# Mutating an antibody Fv against a bacterial HEPN domain-containing protein

The target is a bacterial HEPN domain-containing protein: MTARKLNWNRWMQDGDQFLKGATPKGVKSILGNTVRYNLLSMSLEGYIMAILDYHHNMPQNHTYSDLIYGLEEVMPIDETLKTRILKYENIQSICSLEKYHRSEPTDEDLVDLFGAIQEISKMAHETCIASI

The starting Fv, with heavy (H:) and light (L:) chains each numbered sequentially, is: VH: QITLKESGPTLVKPTQTLTLTCTFSGFSMSDENVIVSWIRQPPGKALEWLASISNADYKLNNPSLKSRLTVTKDTSKNQVVLTMTNMDPVDTATYYCARTQNTDEPGDDDIIWGQGTLVTVSS VL: DIQMTQSPSSLSTSVGDRVTITCRASQDIFNKLAWYQQKPGKAPKLLIYAASKLYSGVASRFSGSGSGTDFTFTISSLQPEDVATYFCQQYLRVPVTFGQGTKLEIK

Predicted complex (target, then binder):
Amino acid sequence: MTARKLNWNRWMQDGDQFLKGATPKGVKSILGNTVRYNLLSMSLEGYIMAILDYHHNMPQNHTYSDLIYGLEEVMPIDETLKTRILKYENIQSICSLEKYHRSEPTDEDLVDLFGAIQEISKMAHETCIASI
Amino acid sequence: QITLKESGPTLVKPTQTLTLTCTFSGFSMSDENVIVSWIRQPPGKALEWLASISNADYKLNNPSLKSRLTVTKDTSKNQVVLTMTNMDPVDTATYYCARTQNTDEPGDDDIIWGQGTLVTVSS
Amino acid sequence: DIQMTQSPSSLSTSVGDRVTITCRASQDIFNKLAWYQQKPGKAPKLLIYAASKLYSGVASRFSGSGSGTDFTFTISSLQPEDVATYFCQQYLRVPVTFGQGTKLEIK
């Protein structure tokens, strides 16, 4: 038994499920923005891990930076997309210099991050499903 | 032993809809990380990928063919079906189905092709 | 779409000769390139994947090299059973695309 099946299909399912859970809502929301941000982060991880598992380039850590740099080793990424994703890596961090931090992401932050993750979702589905 | 076989009409008139069936044995669409793809080759020309479907029912079609393509699976019958609408003489080609099952070792990804079926589109 | 331009379109050479076929991608595909052999009336067979890695069970006289946009396929010493059409394929981006092929014959 020299090889085992890849997990990219499971990673992609996770990406889809977390993205669905984080879908922006109208005027009224059931979920707080911290929860929506965490769901989006798990969705991003799922999609990028699907691509990296497919390409045998699994990172040791799953920060946004680790995921994006791993992705750049196996495929090109639009620099604008990369910048959009990386700016949200630590958005919820509380710093001892509290005057420059928010305790929760804004609705605009989540809409932008959601759109960026949809672009990553497209890349993941094209990479893993169109393989031949 | 894994085998795939394409079946369907060998002659189609322009504007008709082509339906091709890939019948296979030795694997199941319930197996993990299985992808069945359709590829065609016009006589003397390059291969062209048409569509793929995974065991989890993820589907992709070649964008250049837009909504002309539908791919479906019937796991209980060990079949994958391609439907292609509005056939034209330029669609004359040998049509293949192929199965990929991805592994953690790239050299061990198992890619098995059917023998192909020639479909001629003429008025 | 990523276009794959393959050269030459045909090649006639002698048993024992070294054969070289090139493939150029219209944009950077890293090493996501495969080489196939196809004999008349038969389905393609995978020979090389990831630009340079030999597929399981493939003879060591076949090799590949390159990255980015320029790729080379080599048969170190042509054998009679190598008469076939050879083509490259990129699998970085949808749609996955193929070269038109190089028909290889023996003089």
């Amino acid at each position: 038994m020299t090889a085992r099946k890849l997990n990219w299909n499971r990673w992609m399912q996770d990406g889809d499920q977390f993205l669905k859970g984080a879908t922006p809502k109208g005027v009224k929301s059931i979920l707080g923005n911290t929860v929506r941000y965490n769901l989006l982060s798990m969705s991003l991880e799922g999609y990028i891990m699907a691509i990296l598992d497919y390409h045998h380039n699994m990172p040791q850590n799953h920060t946004y930076s680790d995921l994006i740099y791993g992705l750049e080793e196996v495929m090109p990424i639009d620099e604008t997309l990369k910048t959009r994703i990386l700016k949200y890596e630590n958005i919820q961090s509380i710093c001892s210099l509290e005057k420059y931090h928010r305790s929760e992401p804004t609705d605009e932050d989540l809409v932008d991050l959601f759109g960026a993750i949809q672009e990553i979702s497209k890349m993941a589905h094209e990479t893993c499903i169109a393989s031949i | 032993q894994i085998t795939l076989k394409e079946s369907g009409p060998t002659l189609v008139k322009p504007t008709q809809t082509l339906t091709l069936t890939c019948t296979f044995s030795g694997f199941s669409m319930s197996d993990e990380n299985v992808i069945v793809s359709w590829i065609r080759q016009p006589p003397g020309k390059a291969l062209e990928w048409l569509a793929s479907i995974s065991n989890a029912d993820y589907k992709l079609n070649n964008p250049s063919l837009k909504s002309r393509l539908t791919v479906t699976k019937d796991t209980s019958k060990n079949q994958v079906v391609l439907t292609m609408t509005n056939m034209d003489p330029v669609d004359t080609a040998t049509y293949y189905c192929a199965r990929t099952q991805n592994t953690d070792e790239p050299g061990d990804d198992d890619i098995i092709w059917g023998q192909g079926t020639l479909v001629t589109v003429s008025s | 779409d990523i276009q794959m331009t393959q050269s030459p379109s045909s090649l006639s050479t002698s048993v024992g000769d070294r054969v070289t076929i090139t493939c150029r991608a219209s944009q950077d595909i890293f090493n996501k390139l495969a080489w196939y052999q196809q004999k008349p009336g038969k389905a393609p067979k995978l020979l090389i994947y990831a630009a340079s890695k030999l597929y399981s069970g493939v003879a060591s006289r076949f090799s590949g090299s390159g990255s980015g946009t320029d790729f080379t396929f080599t048969i170190s010493s042509l054998q009679p059973e190598d008469v076939a059409t050879y083509f490259c394929q990129q699998y970085l981006r949808v749609p996955v695309t193929f070269g038109q092929g190089t028909k290889l014959e023996i003089k």

All structures and binding outcomes here are predicted by computation, and none is measured.

## Step 1: H:Tyr58 to Phe

H:Tyr58, in CDR-H2, lies against target Met12, His125 and Ile129 and hydrogen-bonds to Asp16. The predicted affinity conferred by Phe trails that of the baseline, the best design so far, by a wide margin. No reliable complex emerges, suggesting that the hydroxyl helps anchor this particular design.

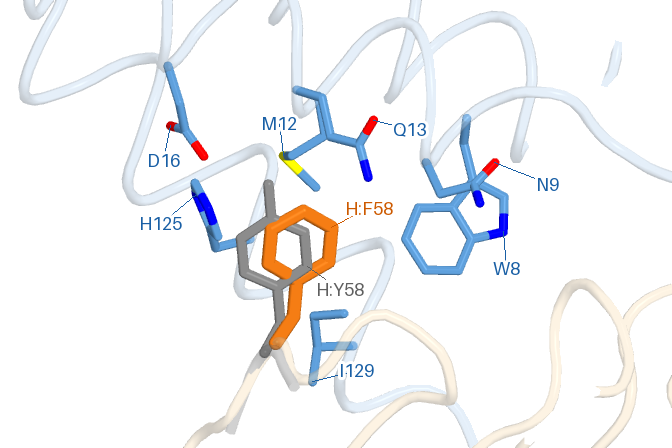
H:Tyr58 (gray) to Phe (orange), with target residues including Met12, Asp16 and His125 in blue. Only one of the repeated predictions is pictured each time, with dashes for its possible hydrogen bonds; the description keeps to bonds found in a majority of the models.

## Step 2: H:Asn33 to Ser, H:Tyr58 to Thr, H:Pro106 to Thr

Two other contact residues change alongside H:Tyr58. H:Asn33 (CDR-H1) touches target Trp8 and hydrogen-bonds to the Leu6 backbone, while H:Pro106 (CDR-H3) meets His56. In this variant, predicted binding is far weaker than in the baseline. Its placement is uncertain; losing the aromatic ring may contribute, but no mutation is isolated.

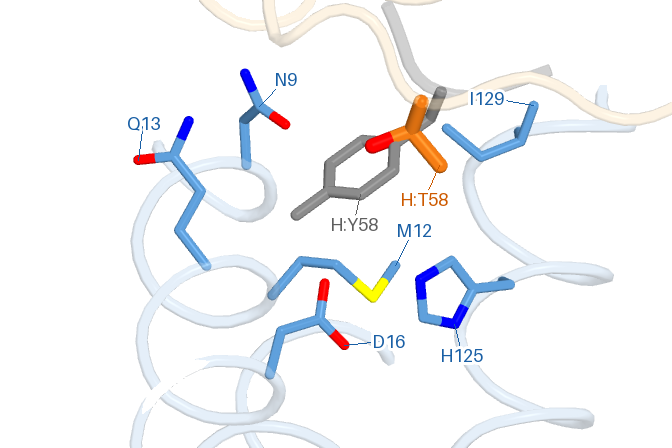
H:Tyr58 to Thr, with target Met12, Asp16 and His125.

## Step 3: L:Phe30 to Ser

L:Phe30, in CDR-L1, covers target Glu73, Val74, Met75 and Pro76. With Ser, the Fv is expected to bind much less readily. No dependable docking results, probably because a small polar group cannot cover this largely nonpolar patch.

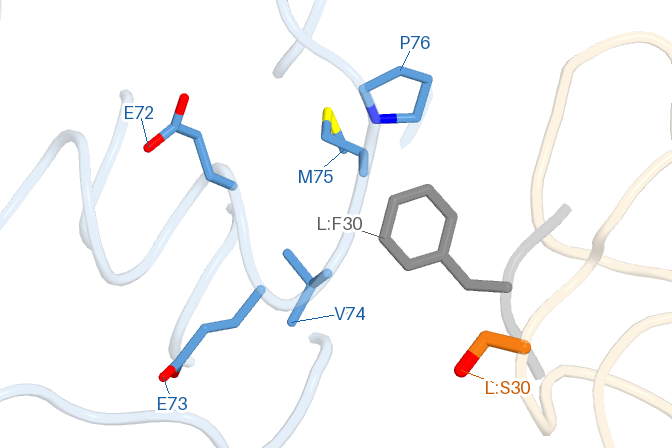
L:Phe30 to Ser, with target Glu72 through Pro76.

## Step 4: H:Ser37 to Arg

H:Ser37, in CDR-H1, scarcely reaches the target's last residues, Ser131 and Ile132. The Arg variant shows a computed gain in affinity and becomes the baseline. Arg hydrogen-bonds to both backbones and rests against Ile132. Its reach plausibly secures the tail in this setting, although H:Ser52 loses a hydrogen bond to target Ile129.

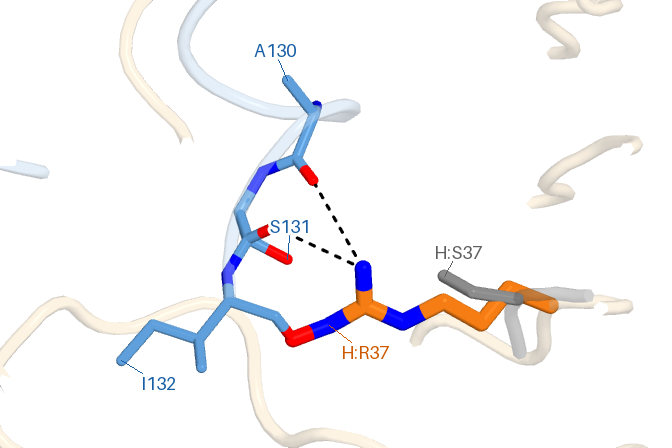
H:Ser37 to Arg, with target Ala130, Ser131 and Ile132.

## Step 5: H:Asn33 to Asp, H:Thr100 to Ser, H:Asn102 to His

H:Asn33 hydrogen-bonds to target Leu6. In CDR-H3, H:Thr100 grazes the tail, and H:Asn102 contacts target Trp8, Tyr54 and Cys128. These mutations yield a binder predicted to grip about as firmly as the baseline, which stays. H:Ser100 gains a bond to the Ile132 backbone, perhaps offsetting the bonds to Leu6 and Cys128 lost at the other sites.

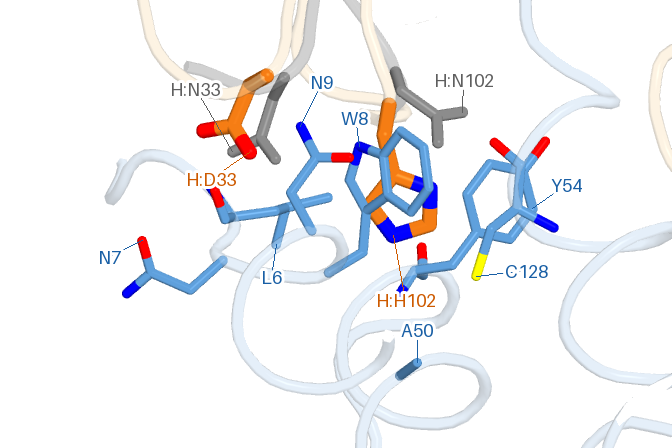
H:Asn102 to His and H:Asn33 to Asp, with target Leu6, Trp8, Tyr54 and Cys128.

## Step 6: H:Ser52 to Val

H:Ser52, in CDR-H2, now only brushes target Ile129. The predicted affinity with Val roughly equals that of the baseline, so Ser remains. Val packs against Ile129, but the added nonpolar contact apparently brings little net benefit.

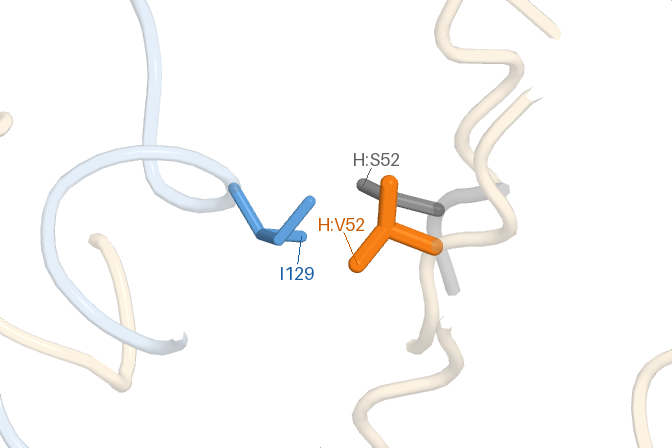
H:Ser52 to Val, with target Ile129.

## Step 7: L:Arg93 to Ala

L:Arg93, in CDR-L3, lightly touches target Pro76. In the Ala variant, modelled binding is about as strong as in the baseline, which is retained. Ala makes no lasting contact, so the long side chain seems dispensable here.

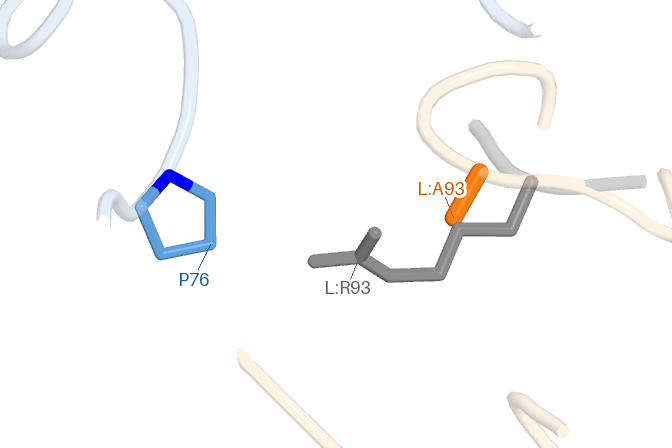
L:Arg93 to Ala, with target Pro76.

## Step 8: H:Asn55 to Thr

H:Asn55, in CDR-H2, skims target Asn9. Carrying Thr, the Fv is expected to bind much as before, and the baseline stands. Thr has no steady partner. A new hydrogen bond from H:Asn33 to Asn9 may balance packing lost elsewhere.

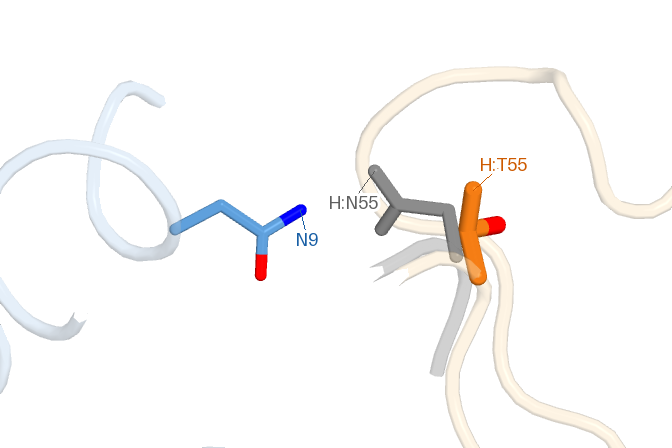
H:Asn55 to Thr, with target Asn9.

## Step 9: L:Ser56 to Thr

L:Ser56, in CDR-L2, has no persistent target contact. The Thr variant shows essentially no change in computed affinity and is set aside. Thr also stays unengaged, which likely explains the tolerance.

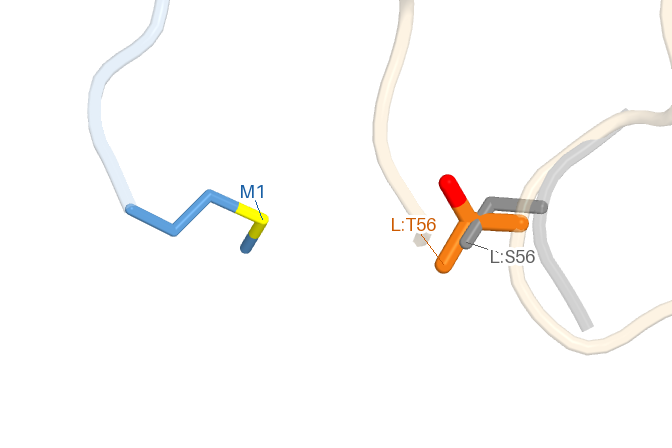
L:Ser56 to Thr, with target Met1.

## Step 10: H:Asn33 to Asp, H:Arg37 to Ser, H:Thr100 to Gly

H:Asn33 bonds to target Leu6, H:Arg37 holds the tail, and H:Thr100 sits beside it. The combination yields a binder predicted to grip far less firmly than the baseline. No trustworthy pose is found. Loosening two attachment points together may be responsible, though individual effects cannot be separated.

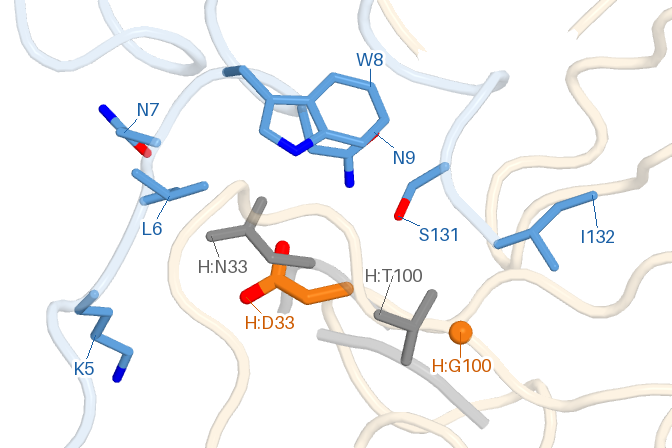
H:Asn33 to Asp and H:Thr100 to Gly, with target Leu6, Trp8, Ser131 and Ile132.

## Step 11: H:Ile35 to Tyr, H:Pro106 to Lys, L:Val96 to His

H:Ile35 (CDR-H1), H:Pro106 and L:Val96 (CDR-L3) touch target Ile129, Ile132 and Ala130, respectively. The predicted affinity conferred by these mutations trails that of the baseline. H:Tyr35 adds contact with Trp8 and L:His96 bonds to the tail backbone, but H:Lys106 and H:Ile111 no longer pack against Ile132. The lost nonpolar packing may outweigh the gains.

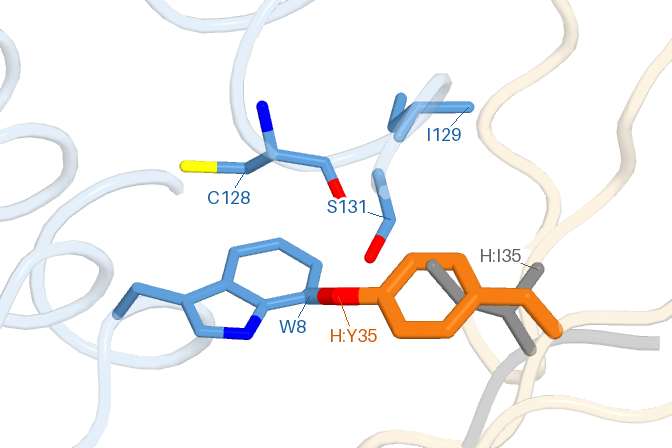
H:Ile35 to Tyr, with target Trp8 and Ile129.

## Step 12: H:Arg37 to Tyr

H:Arg37 bonds to the backbones of target Ser131 and Ile132. In the Tyr variant, predicted binding is weaker than in the baseline. Tyr touches both residues but bonds only to Ser131, suggesting that one hydroxyl cannot replace arginine's several donors here.

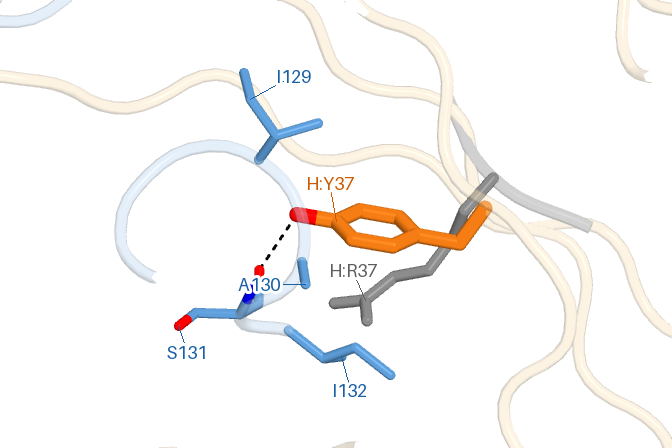
H:Arg37 to Tyr, with target Ile129 through Ile132.

## Step 13: H:Tyr58 to Phe, H:Leu60 to Gly, H:Asn102 to Lys

H:Tyr58 bonds to target Asp16, its CDR-H2 neighbour H:Leu60 touches Glu126, and H:Asn102 bonds to the Cys128 backbone. With all three mutations, the Fv is expected to bind far more readily and becomes the baseline.

H:Phe58 lies against target Asn9, Met12, Gln13 and His125, H:Gly60 hardly contacts the target, and H:Lys102 packs against Tyr54 and bonds to its backbone. H:Ser52 and H:Ala56 also gain packing. Removing the leucine may let CDR-H2 settle differently, but the credit belongs to the combination.

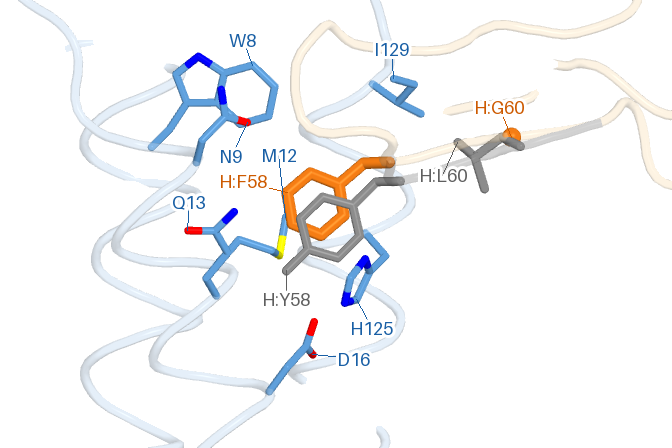
H:Tyr58 to Phe and H:Leu60 to Gly, with target Asn9, Met12, Gln13, His125 and Ile129.

## Step 14: H:Phe58 to Tyr

H:Phe58 occupies the helical surface around target Met12 and His125. The Tyr variant shows a computed loss in affinity, so Phe stays. Tyr bonds to Asp16 and the Gln13 backbone but gives up packing against Asn9. Those bonds may not repay the cost of desolvating the hydroxyl. Comparison with step 1 shows that the preferred ring depends on the surrounding sequence.

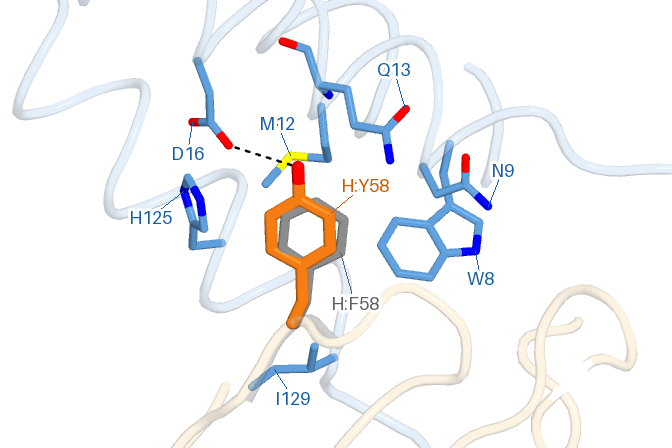
H:Phe58 to Tyr, with target Asn9, Met12, Gln13 and Asp16.

## Step 15: H:Arg37 to Ser

H:Arg37 still bonds to target Ser131 and Ile132. Ser yields a binder predicted to grip more firmly, making it the new baseline. Ser has no stable contact, but H:Asp104 in CDR-H3 gains hydrogen bonds to target Leu6 and His56, while H:Lys102 loses its bond to Tyr54. The bulky Arg, helpful in step 4, may restrict CDR-H3 in this background.

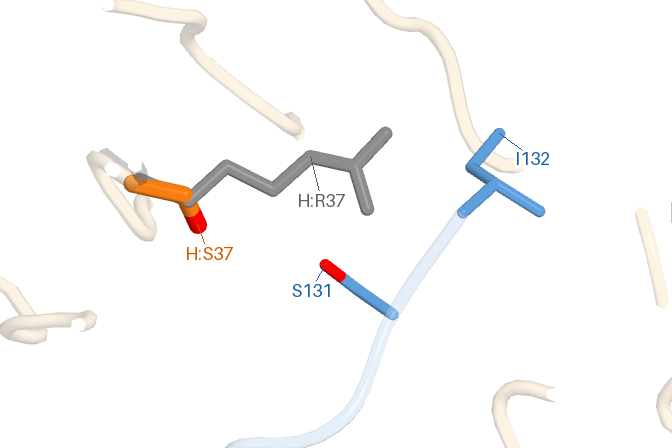
H:Arg37 to Ser, with target Ser131 and Ile132.

## Step 16: H:Asp110 to Glu

H:Asp110, in CDR-H3, makes marginal contact with target Ile132. The predicted affinity with Glu about equals that of the baseline, so Asp is kept. Glu preserves the charge and finds no regular partner, consistent with a peripheral position.

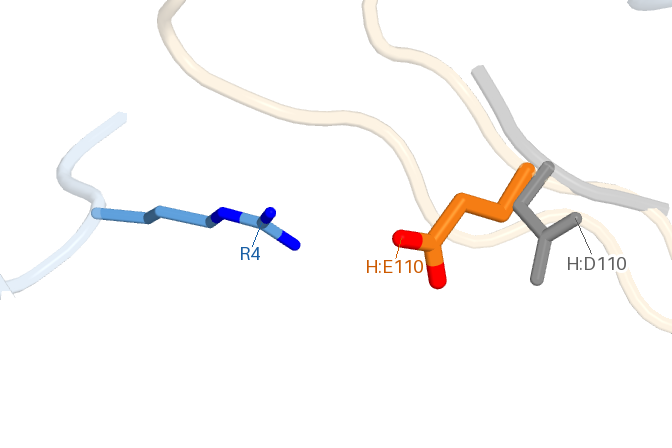
H:Asp110 to Glu, with target Arg4.

## Step 17: H:Gly60 to Gln, H:Thr100 to Ser, L:Tyr49 to Lys

H:Gly60 grazes target Ile129, H:Thr100 now hydrogen-bonds to Ser131, and framework residue L:Tyr49 brushes Ile132. In this variant, modelled binding is far weaker than in the baseline. H:Gln60 meets Glu126 and Ile129, but H:Ser100 and L:Lys49 only skim the tail, and L:Gln89 loses its hold there. Renewed bulk in CDR-H2 and a looser tail could both contribute.

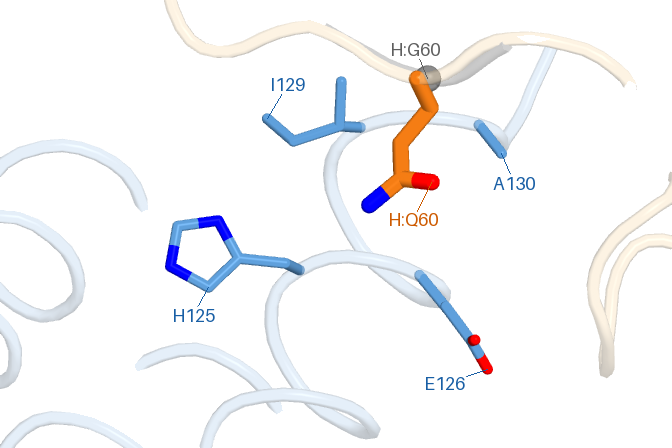
H:Gly60 to Gln, with target Glu126 and Ile129.

## What the predictions favor

The best design comes from step 15 and is predicted to bind far better than the start. It carries H:Tyr58 to Phe, H:Leu60 to Gly and H:Asn102 to Lys.

Its sequence is: VH: QITLKESGPTLVKPTQTLTLTCTFSGFSMSDENVIVSWIRQPPGKALEWLASISNADFKGNNPSLKSRLTVTKDTSKNQVVLTMTNMDPVDTATYYCARTQKTDEPGDDDIIWGQGTLVTVSS VL: DIQMTQSPSSLSTSVGDRVTITCRASQDIFNKLAWYQQKPGKAPKLLIYAASKLYSGVASRFSGSGSGTDFTFTISSLQPEDVATYFCQQYLRVPVTFGQGTKLEIK

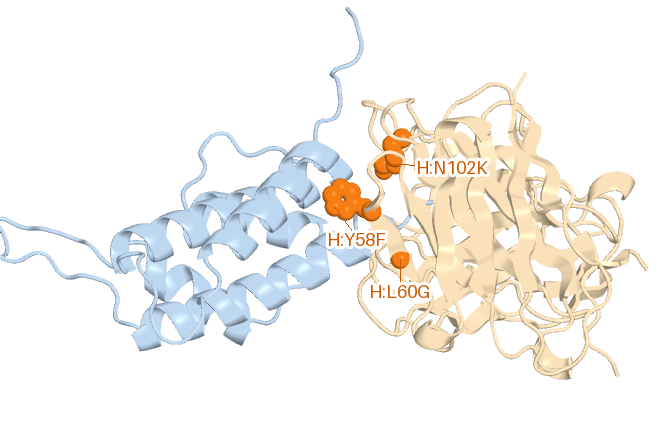
The final complex, with the target pale blue, the binder pale orange and side chains that differ from the start as orange spheres.

The predictions favor aromatic rings on two target patches: H:Phe58 against Met12 and His125, and L:Phe30 across Glu73 to Pro76. H:Phe58 is preferred when accompanied by tiny H:Gly60 and long H:Lys102, and that setting also favors small H:Ser37. With the original neighbours, H:Tyr58 and H:Arg37 fare better.

In the final model, polar H:Thr100 and L:Gln89 hydrogen-bond to the target's tail, while H:Ile35, H:Ile111, L:Tyr91 and L:Val96 supply nonpolar packing from Ile129 to Ile132. H:Asp104 bonds to the target backbone from Arg4 to Leu6.

The predictions argue against small polar replacements for either ring and against combinations that loosen the tail. Conservative changes at the periphery offer little, and an extra hydrogen bond does not by itself ensure a predicted gain.